Scientist: The target is a STAS-like domain-containing protein from Roseibium sp.: MDIVVRNIVPNCDTNADGALIKAALTEHLCADRLVTVDFSGINNVTSSFVNTAFLELIEEFGARKFKSVVSVANATKQTADMIKRRVTGQTGKLASVA

The starting nanobody, numbered sequentially along its chain, is: QVQLVESGGGLVQAGGSLRLSCAASGFTSGVWRMEWYRQAPGKEREGVARISGDGHGTRYADSVKGRFTISRDNAKNTVYLQMNSLKPEDTAVYYCNVAVKRDLIFLTNYWGQGTQVTVSA

Here is the predicted structure of the unmutated complex.
Amino acid sequence: MDIVVRNIVPNCDTNADGALIKAALTEHLCADRLVTVDFSGINNVTSSFVNTAFLELIEEFGARKFKSVVSVANATKQTADMIKRRVTGQTGKLASVA
Amino acid sequence: QVQLVESGGGLVQAGGSLRLSCAASGFTSGVWRMEWYRQAPGKEREGVARISGDGHGTRYADSVKGRFTISRDNAKNTVYLQMNSLKPEDTAVYYCNVAVKRDLIFLTNYWGQGTQVTVSA
């Protein structure tokens, strides 16, 4: 149900860090099983991490599926802003939805 | 506006039962997660029970496992906490917490005002 990021990676700096989170999320997405990504203890993330962990899955599964299965909790402002900026980028792949 | 209305608290003797309710309203989309927390005087707030929006993910604090049951009525957007075999140690203010996706995939937490549960020896 919950993926606690710091239990999987020590920080969120690289594509390789992102790939570990991507792999865990992929299981939930394939199973249509709701999951919360918990960023407790993580102060910041890079665009490389977010692109791999989230954007690649949005491209693979589609924005509607991703949004229906995945949630984020306990992100710092920096982390939330980075995630939002990347997932709502040029084409609005994950559009802001009330 | 988002509103959480808690009810069902009160005074009960040890060994007794109570059922807490938390009715959630004012959400434009489905609730992602509902939880019960409790706080005894002079202690930190602690999680008691959690249920996911799809009903599959329930989780309990070790201190209440086997005695408390969390459940949800999606039609009423209401979560319940059935508390059996109550002990004086269960005396606390119980808070409902509701997590909702308001901004993209980010969760926002809402809290009720709390309902007092007092268990006498």
């Amino acid at each position: 149900m919950d993926i606690v990021v710091r239990n999987i990676v020590p920080n969120c700096d690289t594509n390789a860090d992102g790939a570990l989170i991507k792999a865990a999320l992929t299981e939930h997405l394939c199973a249509d099983r709701l999951v919360t990504v918990d960023f407790s203890g993580i102060n910041n993330v890079t665009s490389s991490f977010v692109n791999t962990a989230f954007l690649e899955l949005i491209e693979e599964f589609g924005a509607r599926k991703f949004k229906s299965v995945v949630s984020v909790a306990n992100a710092t402002k920096q982390t939330a802003d980075m995630i939002k900026r990347r997932v709502t980028g040029q084409t609005g792949k994950l559009a802001s939805v009330a | 506006q988002v509103q959480l209305v808690e009810s069902g608290g009160g005074l009960v003797q040890a060994g007794g039962s109570l059922r807490l309710s938390c009715a959630a309203s004012g959400f434009t989309s489905g609730v992602w997660r509902m939880e019960w927390y409790r706080q005894a005087p002079g202690k930190e707030r602690e999680g008691v029970a959690r249920i996911s929006g799809d009903g599959h993910g329930t989780r309990y604090a070790d201190s209440v496992k086997g005695r408390f049951t969390i459940s949800r009525d999606n039609a009423k957007n209401t979560v319940y906490l059935q508390m059996n075999s109550l002990k004086p140690e269960d005396t606390a203010v119980y808070y409902c917490n509701v997590a909702v996706k308001r901004d993209l995939i980010f969760l926002t937490n809402y809290w009720g005002q709390g309902t007092q549960v007092t268990v006498s020896a």

Colleague: Every structure and outcome here is computed, not measured in an assay.

Scientist: Would a mutant with glutamine in place of the binder's Phe106 beat the starting design, our reference?

Colleague: Probably not; it is predicted to fall far short, with no reliable binding pose. Phe106, in CDR3, rests against the target's Val72, Ala80, Ile83 and Lys84. That largely nonpolar patch presumably suits an aromatic ring better than a polar amide.

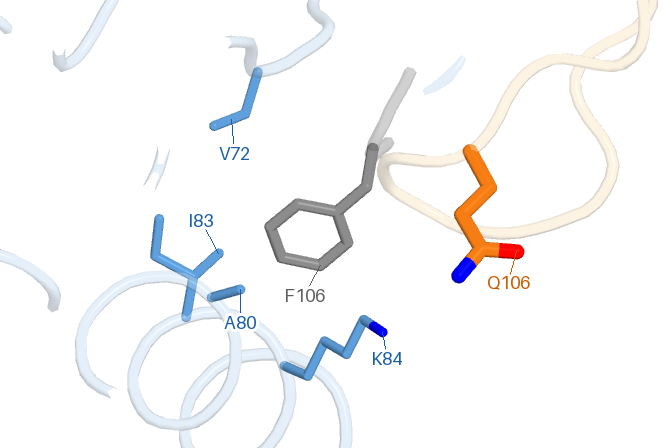
Glutamine in place of Phe106 beside Val72, Ala80, Ile83 and Lys84, with the old side chain gray, the new one orange and target residues blue. Here and below, any dashes link polar atoms that lie close in one sampled model; the text follows the consensus of the predictions, so the two can differ.

Scientist: Does proline in place of Lys101, with isoleucine in place of Phe106, make a better binder?

Colleague: No, a far poorer one in the prediction, and its placement is uncertain. Lys101, also in CDR3, hydrogen-bonds to the backbone of the target's Lys67 and Val70 and touches Ser71. Proline cannot donate those bonds, and isoleucine may underfill the ring's space. Either could be responsible.

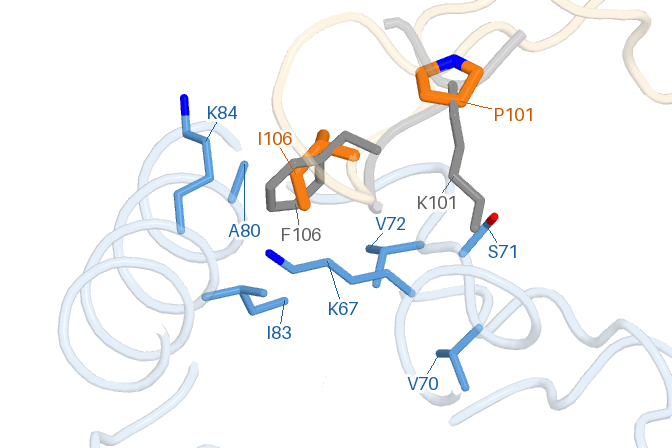
Proline at 101 and isoleucine at 106, with target residues including Lys67, Val70, Val72 and Ile83.

Scientist: With glutamate in place of Ile105 and tyrosine in place of Phe106, is binding tightened or loosened?

Colleague: Greatly loosened, by the look of the prediction, which finds no convincing pose. Ile105 contacts the target's Lys67 and Val72, pairing backbone to backbone with the latter. Burying a charge there, or a hydroxyl next door, could be costly.

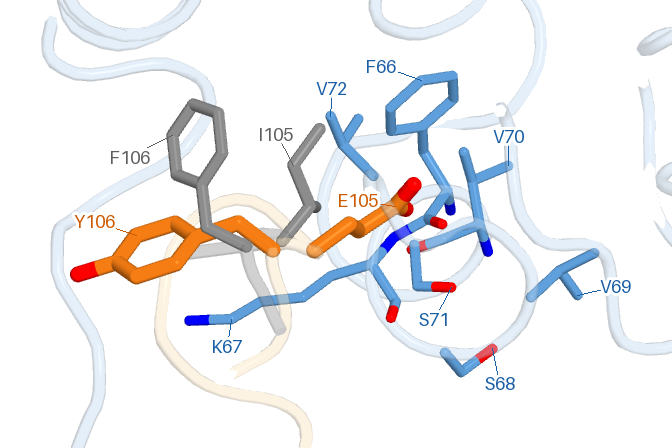
Glutamate at 105 and tyrosine at 106, laid onto the reference pose near target Phe66 through Val72.

Scientist: Will the target be held less tightly with leucine in place of Asp54 and tyrosine in place of Leu104?

Colleague: Yes, less tightly, as modelled. In CDR2, Asp54 touches the target's Leu34, whereas leucine finds no lasting partner. In CDR3, tyrosine trades Leu104's contacts with the target's Lys84 and Thr88 for Lys67 and Val87. Extra nonpolar bulk does not seem to improve the fit.

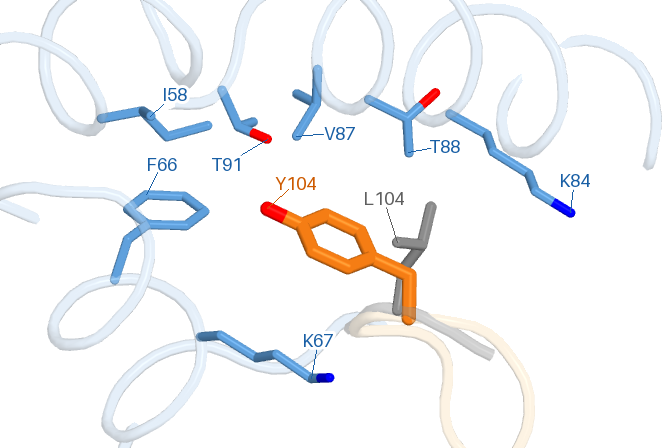
Tyrosine in place of Leu104, with target residues including Lys67, Lys84, Val87 and Thr88.

Scientist: Would asparagine in place of Lys101 beat the reference?

Colleague: Probably not; predicted binding is far weaker, without a dependable pose. Asparagine can donate hydrogen bonds, but it is uncharged and probably too short to reach the target backbone at Lys67 and Val70.

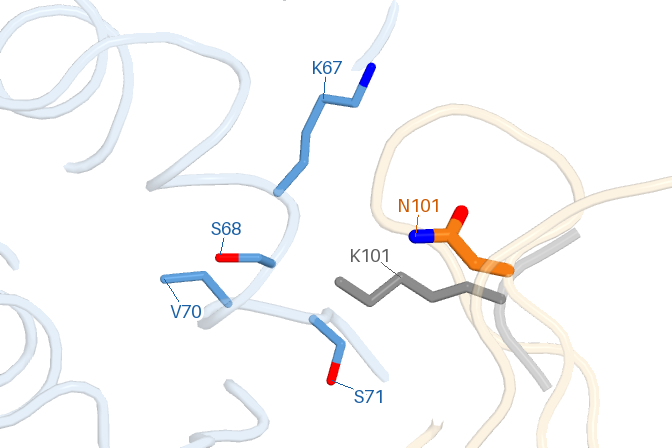
Asparagine in place of Lys101, near target Lys67, Ser68, Val70 and Ser71.

Scientist: Is the mutant with glycine in place of Ser52 and alanine in place of Ile105 a better binder?

Colleague: No, it is computed to be much poorer, with no trustworthy placement. Alanine strips away most of the side chain lying against the target's Lys67 and Val72. Ser52 has no consistent target contact, though glycine might make CDR2 floppier.

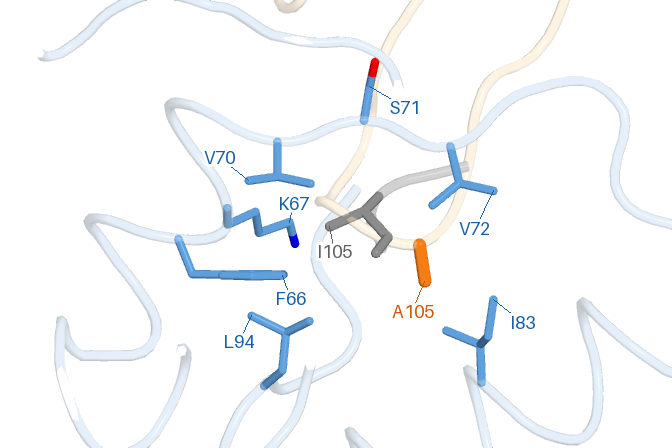
Alanine in place of Ile105, laid onto the reference pose near target Phe66, Lys67, Val72 and Ile83.

Scientist: Do threonine in place of Asp103 and methionine in place of Phe106 tighten or loosen binding?

Colleague: They are predicted to loosen it greatly, leaving the pose unresolved. Asp103 forms a salt bridge with the target's Lys84, which neutral threonine cannot. Methionine stays nonpolar but lacks phenylalanine's flat, rigid face.

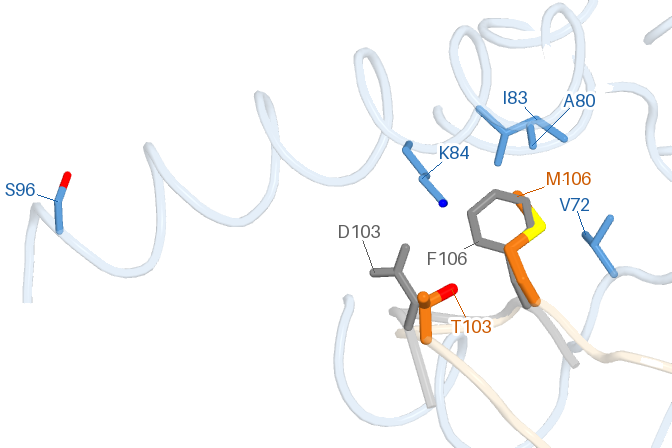
Threonine at 103 and methionine at 106, near target Val72, Ala80, Ile83 and Lys84.

Scientist: Will the grip be weaker with valine in place of Leu104 and methionine in place of Phe106?

Colleague: Yes, it is expected to be weaker, again with an uncertain pose. Asp103 remains, but shorter valine may not reach the target's Lys84 and Thr88, and the neighbouring ring is gone. Their effects cannot be separated.

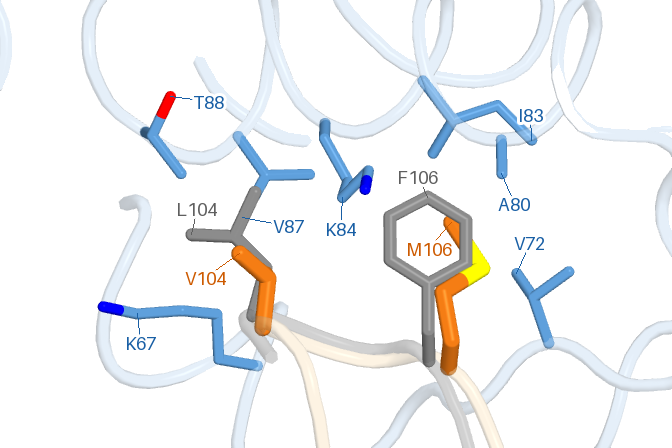
Valine at 104 and methionine at 106, with target residues including Val72, Ile83, Lys84 and Thr88.

Scientist: Would arginine in place of Lys101 outdo the reference?

Colleague: Most likely, yes; it is predicted to bind better and becomes the reference. Arginine keeps the bonds to the target backbone at Lys67 and Val70, adds one to Ser71 and leans on Lys67, although Ile105 loses its contact there. Its long reach and multiple donors plausibly serve more partners at once.

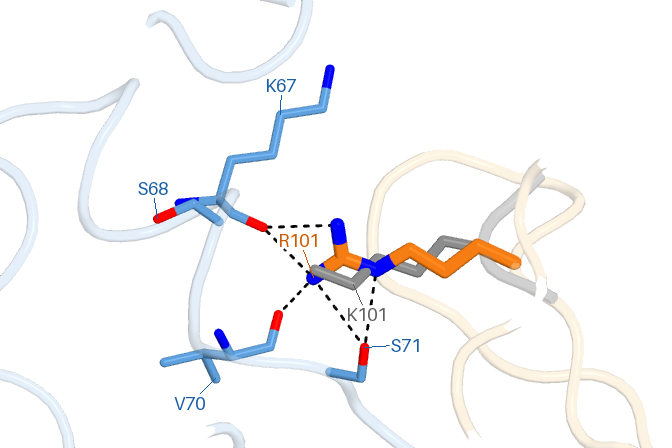
Arginine in place of Lys101, near target Lys67, Ser68, Val70 and Ser71.

Scientist: Do isoleucine in place of Arg101 and threonine in place of Asp103 give a better binder?

Colleague: No, a far poorer one by prediction, with no credible pose. Isoleucine's side chain cannot make arginine's hydrogen bonds, and threonine gives up the salt bridge to the target's Lys84, so two polar anchors disappear together.

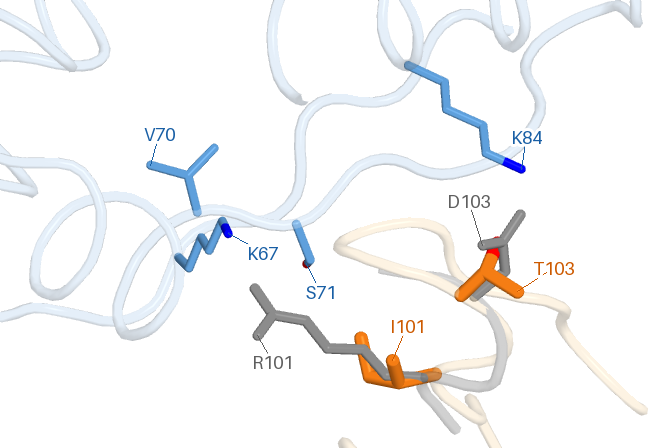
Isoleucine at 101 and threonine at 103, near target Lys67, Val70, Ser71 and Lys84.

Scientist: With phenylalanine in place of Ile105, does binding tighten or loosen?

Colleague: It loosens sharply in the model, and no pose is convincing. Ile105 now fits against the target's Val72 and Leu94. A ring may crowd that space and disturb the backbone pairing with Val72, so being nonpolar is apparently not enough.

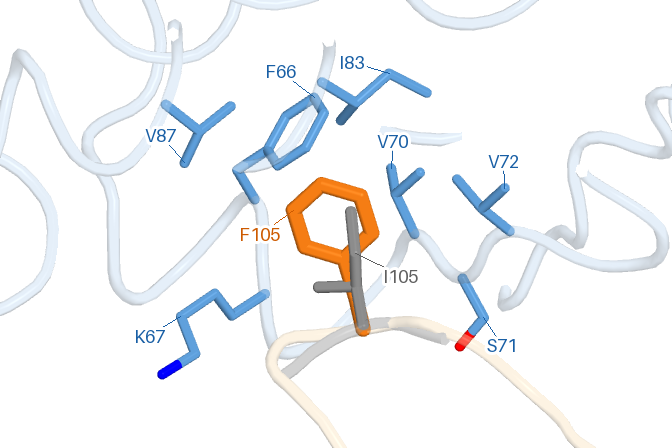
Phenylalanine in place of Ile105, with target residues including Phe66, Val72, Ile83 and Val87.

Scientist: Will the target be bound less tightly with serine in place of Arg101 and methionine in place of Leu107?

Colleague: Yes, much less tightly, the prediction says, and the placement is unreliable. Serine lacks arginine's reach. Leu107 touches the target's Thr36 and Ser71 and also pairs with Val72's backbone. Methionine could in principle preserve that, but its own effect is unknown.

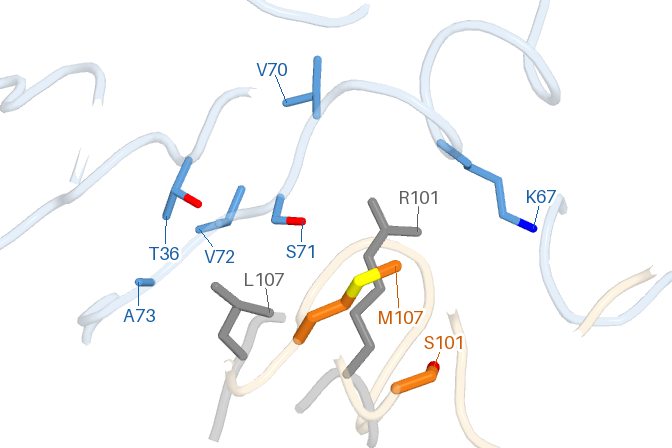
Serine at 101 and methionine at 107, with target residues including Thr36, Lys67, Ser71 and Val72.

Scientist: Would tryptophan in place of Ala49, with tyrosine in place of Ser52, beat the reference?

Colleague: Most likely, yes, by a wide predicted margin, and both mutations carry forward. Ser52 only grazes the target's Leu34. Tyrosine lies against Leu34 and Val35 and hydrogen-bonds to Asp2 and Thr36, suiting a mixed polar and nonpolar surface. The binder's Asp54 also gains a bond to Leu34's backbone, and Leu107 gains contact with Val72. Framework position 49 has no stable target contact either way, but tryptophan could help indirectly.

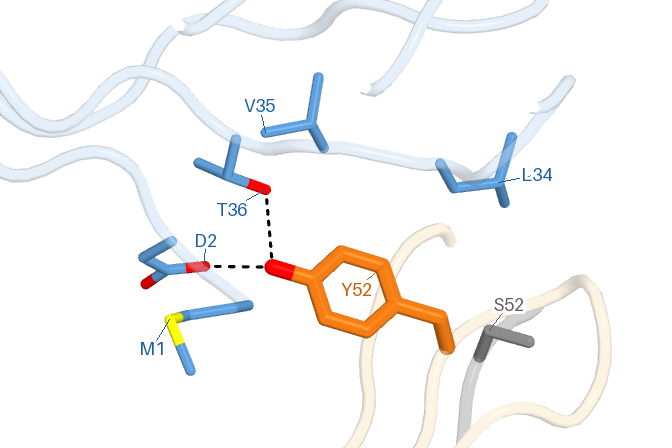
Tyrosine in place of Ser52, near target Met1, Asp2, Leu34, Val35 and Thr36.

Scientist: Is a mutant with asparagine in place of Asp54 and phenylalanine in place of Leu104 better?

Colleague: No, it is modelled as poorer. Asparagine loses the bond to the target's Leu34 backbone, and Tyr52 lets go of Asp2 and Val35. Phenylalanine keeps the target's Leu94 while exchanging Thr88 for Lys84 and Val87. Gains elsewhere, including a bond from the binder's Arg33 to Thr36, seemingly fail to offset the looser CDR2.

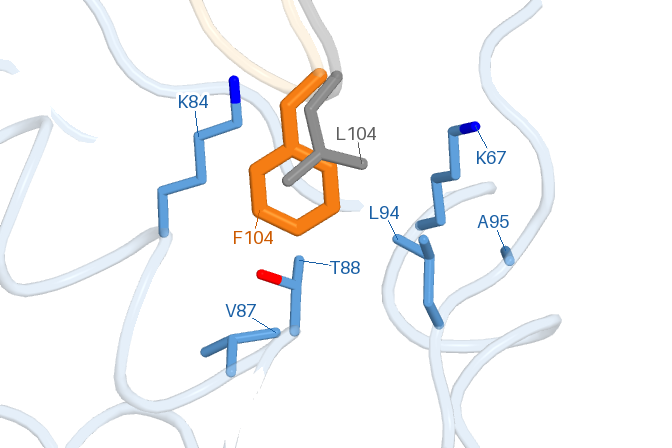
Phenylalanine in place of Leu104, with target residues including Lys84, Val87, Thr88 and Leu94.

Scientist: Is binding tightened or loosened with phenylalanine in place of both Asp54 and Arg101?

Colleague: Greatly loosened, going by the prediction, with no clear pose. Both original side chains hydrogen-bond to target backbone, Asp54 at Leu34 and Arg101 at Lys67 and Val70. Phenyl rings cannot replace those bonds.

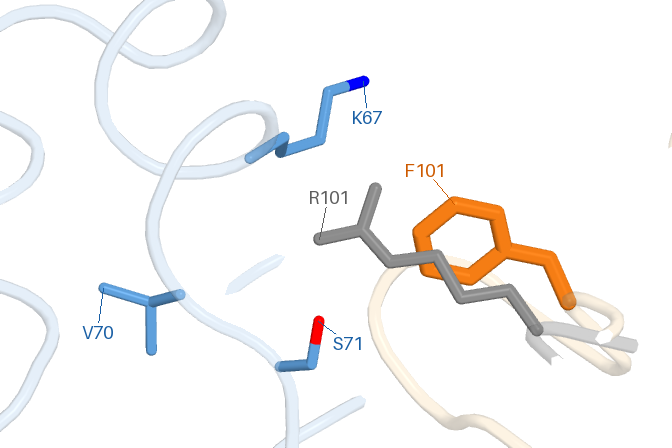
Phenylalanine in place of Arg101, near target Lys67, Val70 and Ser71.

Scientist: Will asparagine in place of Arg101 weaken the hold?

Colleague: Yes, the predicted hold is far weaker. Asparagine keeps no regular target contact, and Tyr52 loses Val35 and its bond to Thr36. The binder's Trp32, Leu104 and Ile105 pick up contacts, but these apparently cannot replace a long, charged donor.

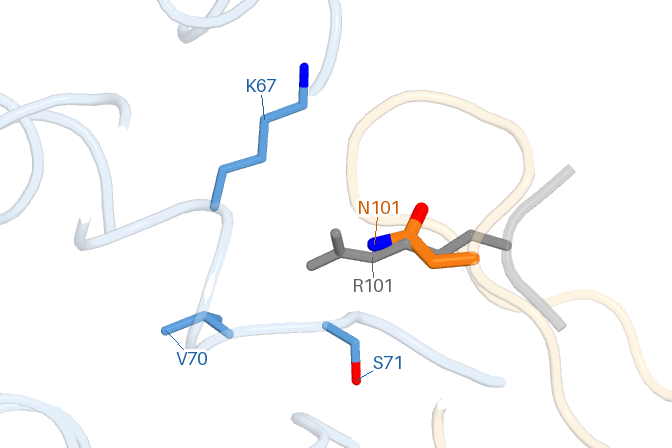
Asparagine in place of Arg101, near target Lys67, Val70 and Ser71.

Scientist: Would asparagine in place of Arg50, with arginine in place of Gly53, beat the reference?

Colleague: Most likely, yes; predicted binding improves, and both CDR2 mutations are kept. Arg50's salt bridge to the target's Asp2 gives way to a glancing contact, while the binder's framework Tyr60 gains a hydrogen bond to Asp2. Arg53, like the glycine, only brushes the target's Leu34. These contacts do not clearly explain the gain.

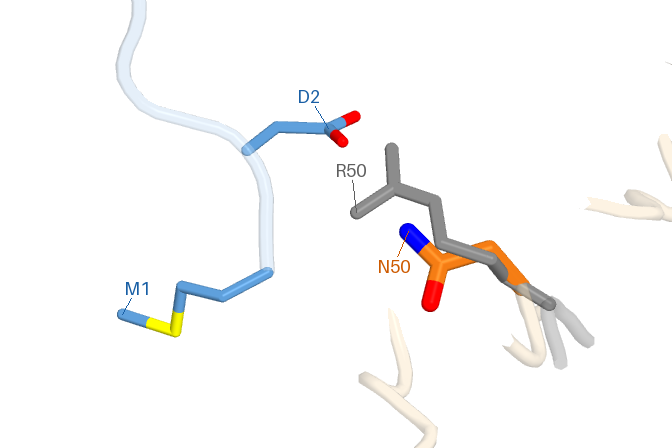
Asparagine in place of Arg50, near target Met1 and Asp2.

Scientist: Which design is best overall?

Colleague: That mutant, carrying Trp49, Asn50, Tyr52, Arg53 and Arg101. It has a confidently modelled interface and is predicted to bind far better than the start: QVQLVESGGGLVQAGGSLRLSCAASGFTSGVWRMEWYRQAPGKEREGVWNIYRDGHGTRYADSVKGRFTISRDNAKNTVYLQMNSLKPEDTAVYYCNVAVRRDLIFLTNYWGQGTQVTVSA

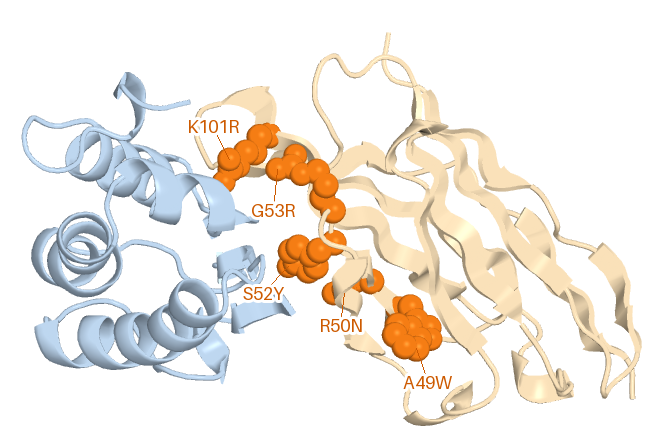
The final complex, with the target pale blue, the binder pale orange and side chains differing from the start as orange spheres.

Scientist: What does this target want from a binder?

Colleague: The predictions favor a CDR3 that pairs its backbone with the target's Val72 through Ile105 and Leu107. They favor a long, positive donor at 101, preferably arginine, a compact nonpolar side chain at 105, and phenylalanine at 106 against the Val72, Ala80 and Ile83 patch. Asp103, bridging to Lys84, and Leu104 look worth keeping, though neither is changed alone.

Outside CDR3, the favored design has Trp32 against the target's Leu34 and Val69 through Ser71, Tyr52 combining packing with hydrogen bonds, and Asp54 bonding to Leu34's backbone. The binder's Arg33, Tyr52 and Tyr60 engage the target's Asp2, despite the like charge of binder Glu35 nearby.

The predictions argue against short or nonpolar residues at 101, an aromatic ring at 105 and a polar amide at 106. Here, fit and well-placed hydrogen bonds appear to matter more than added bulk.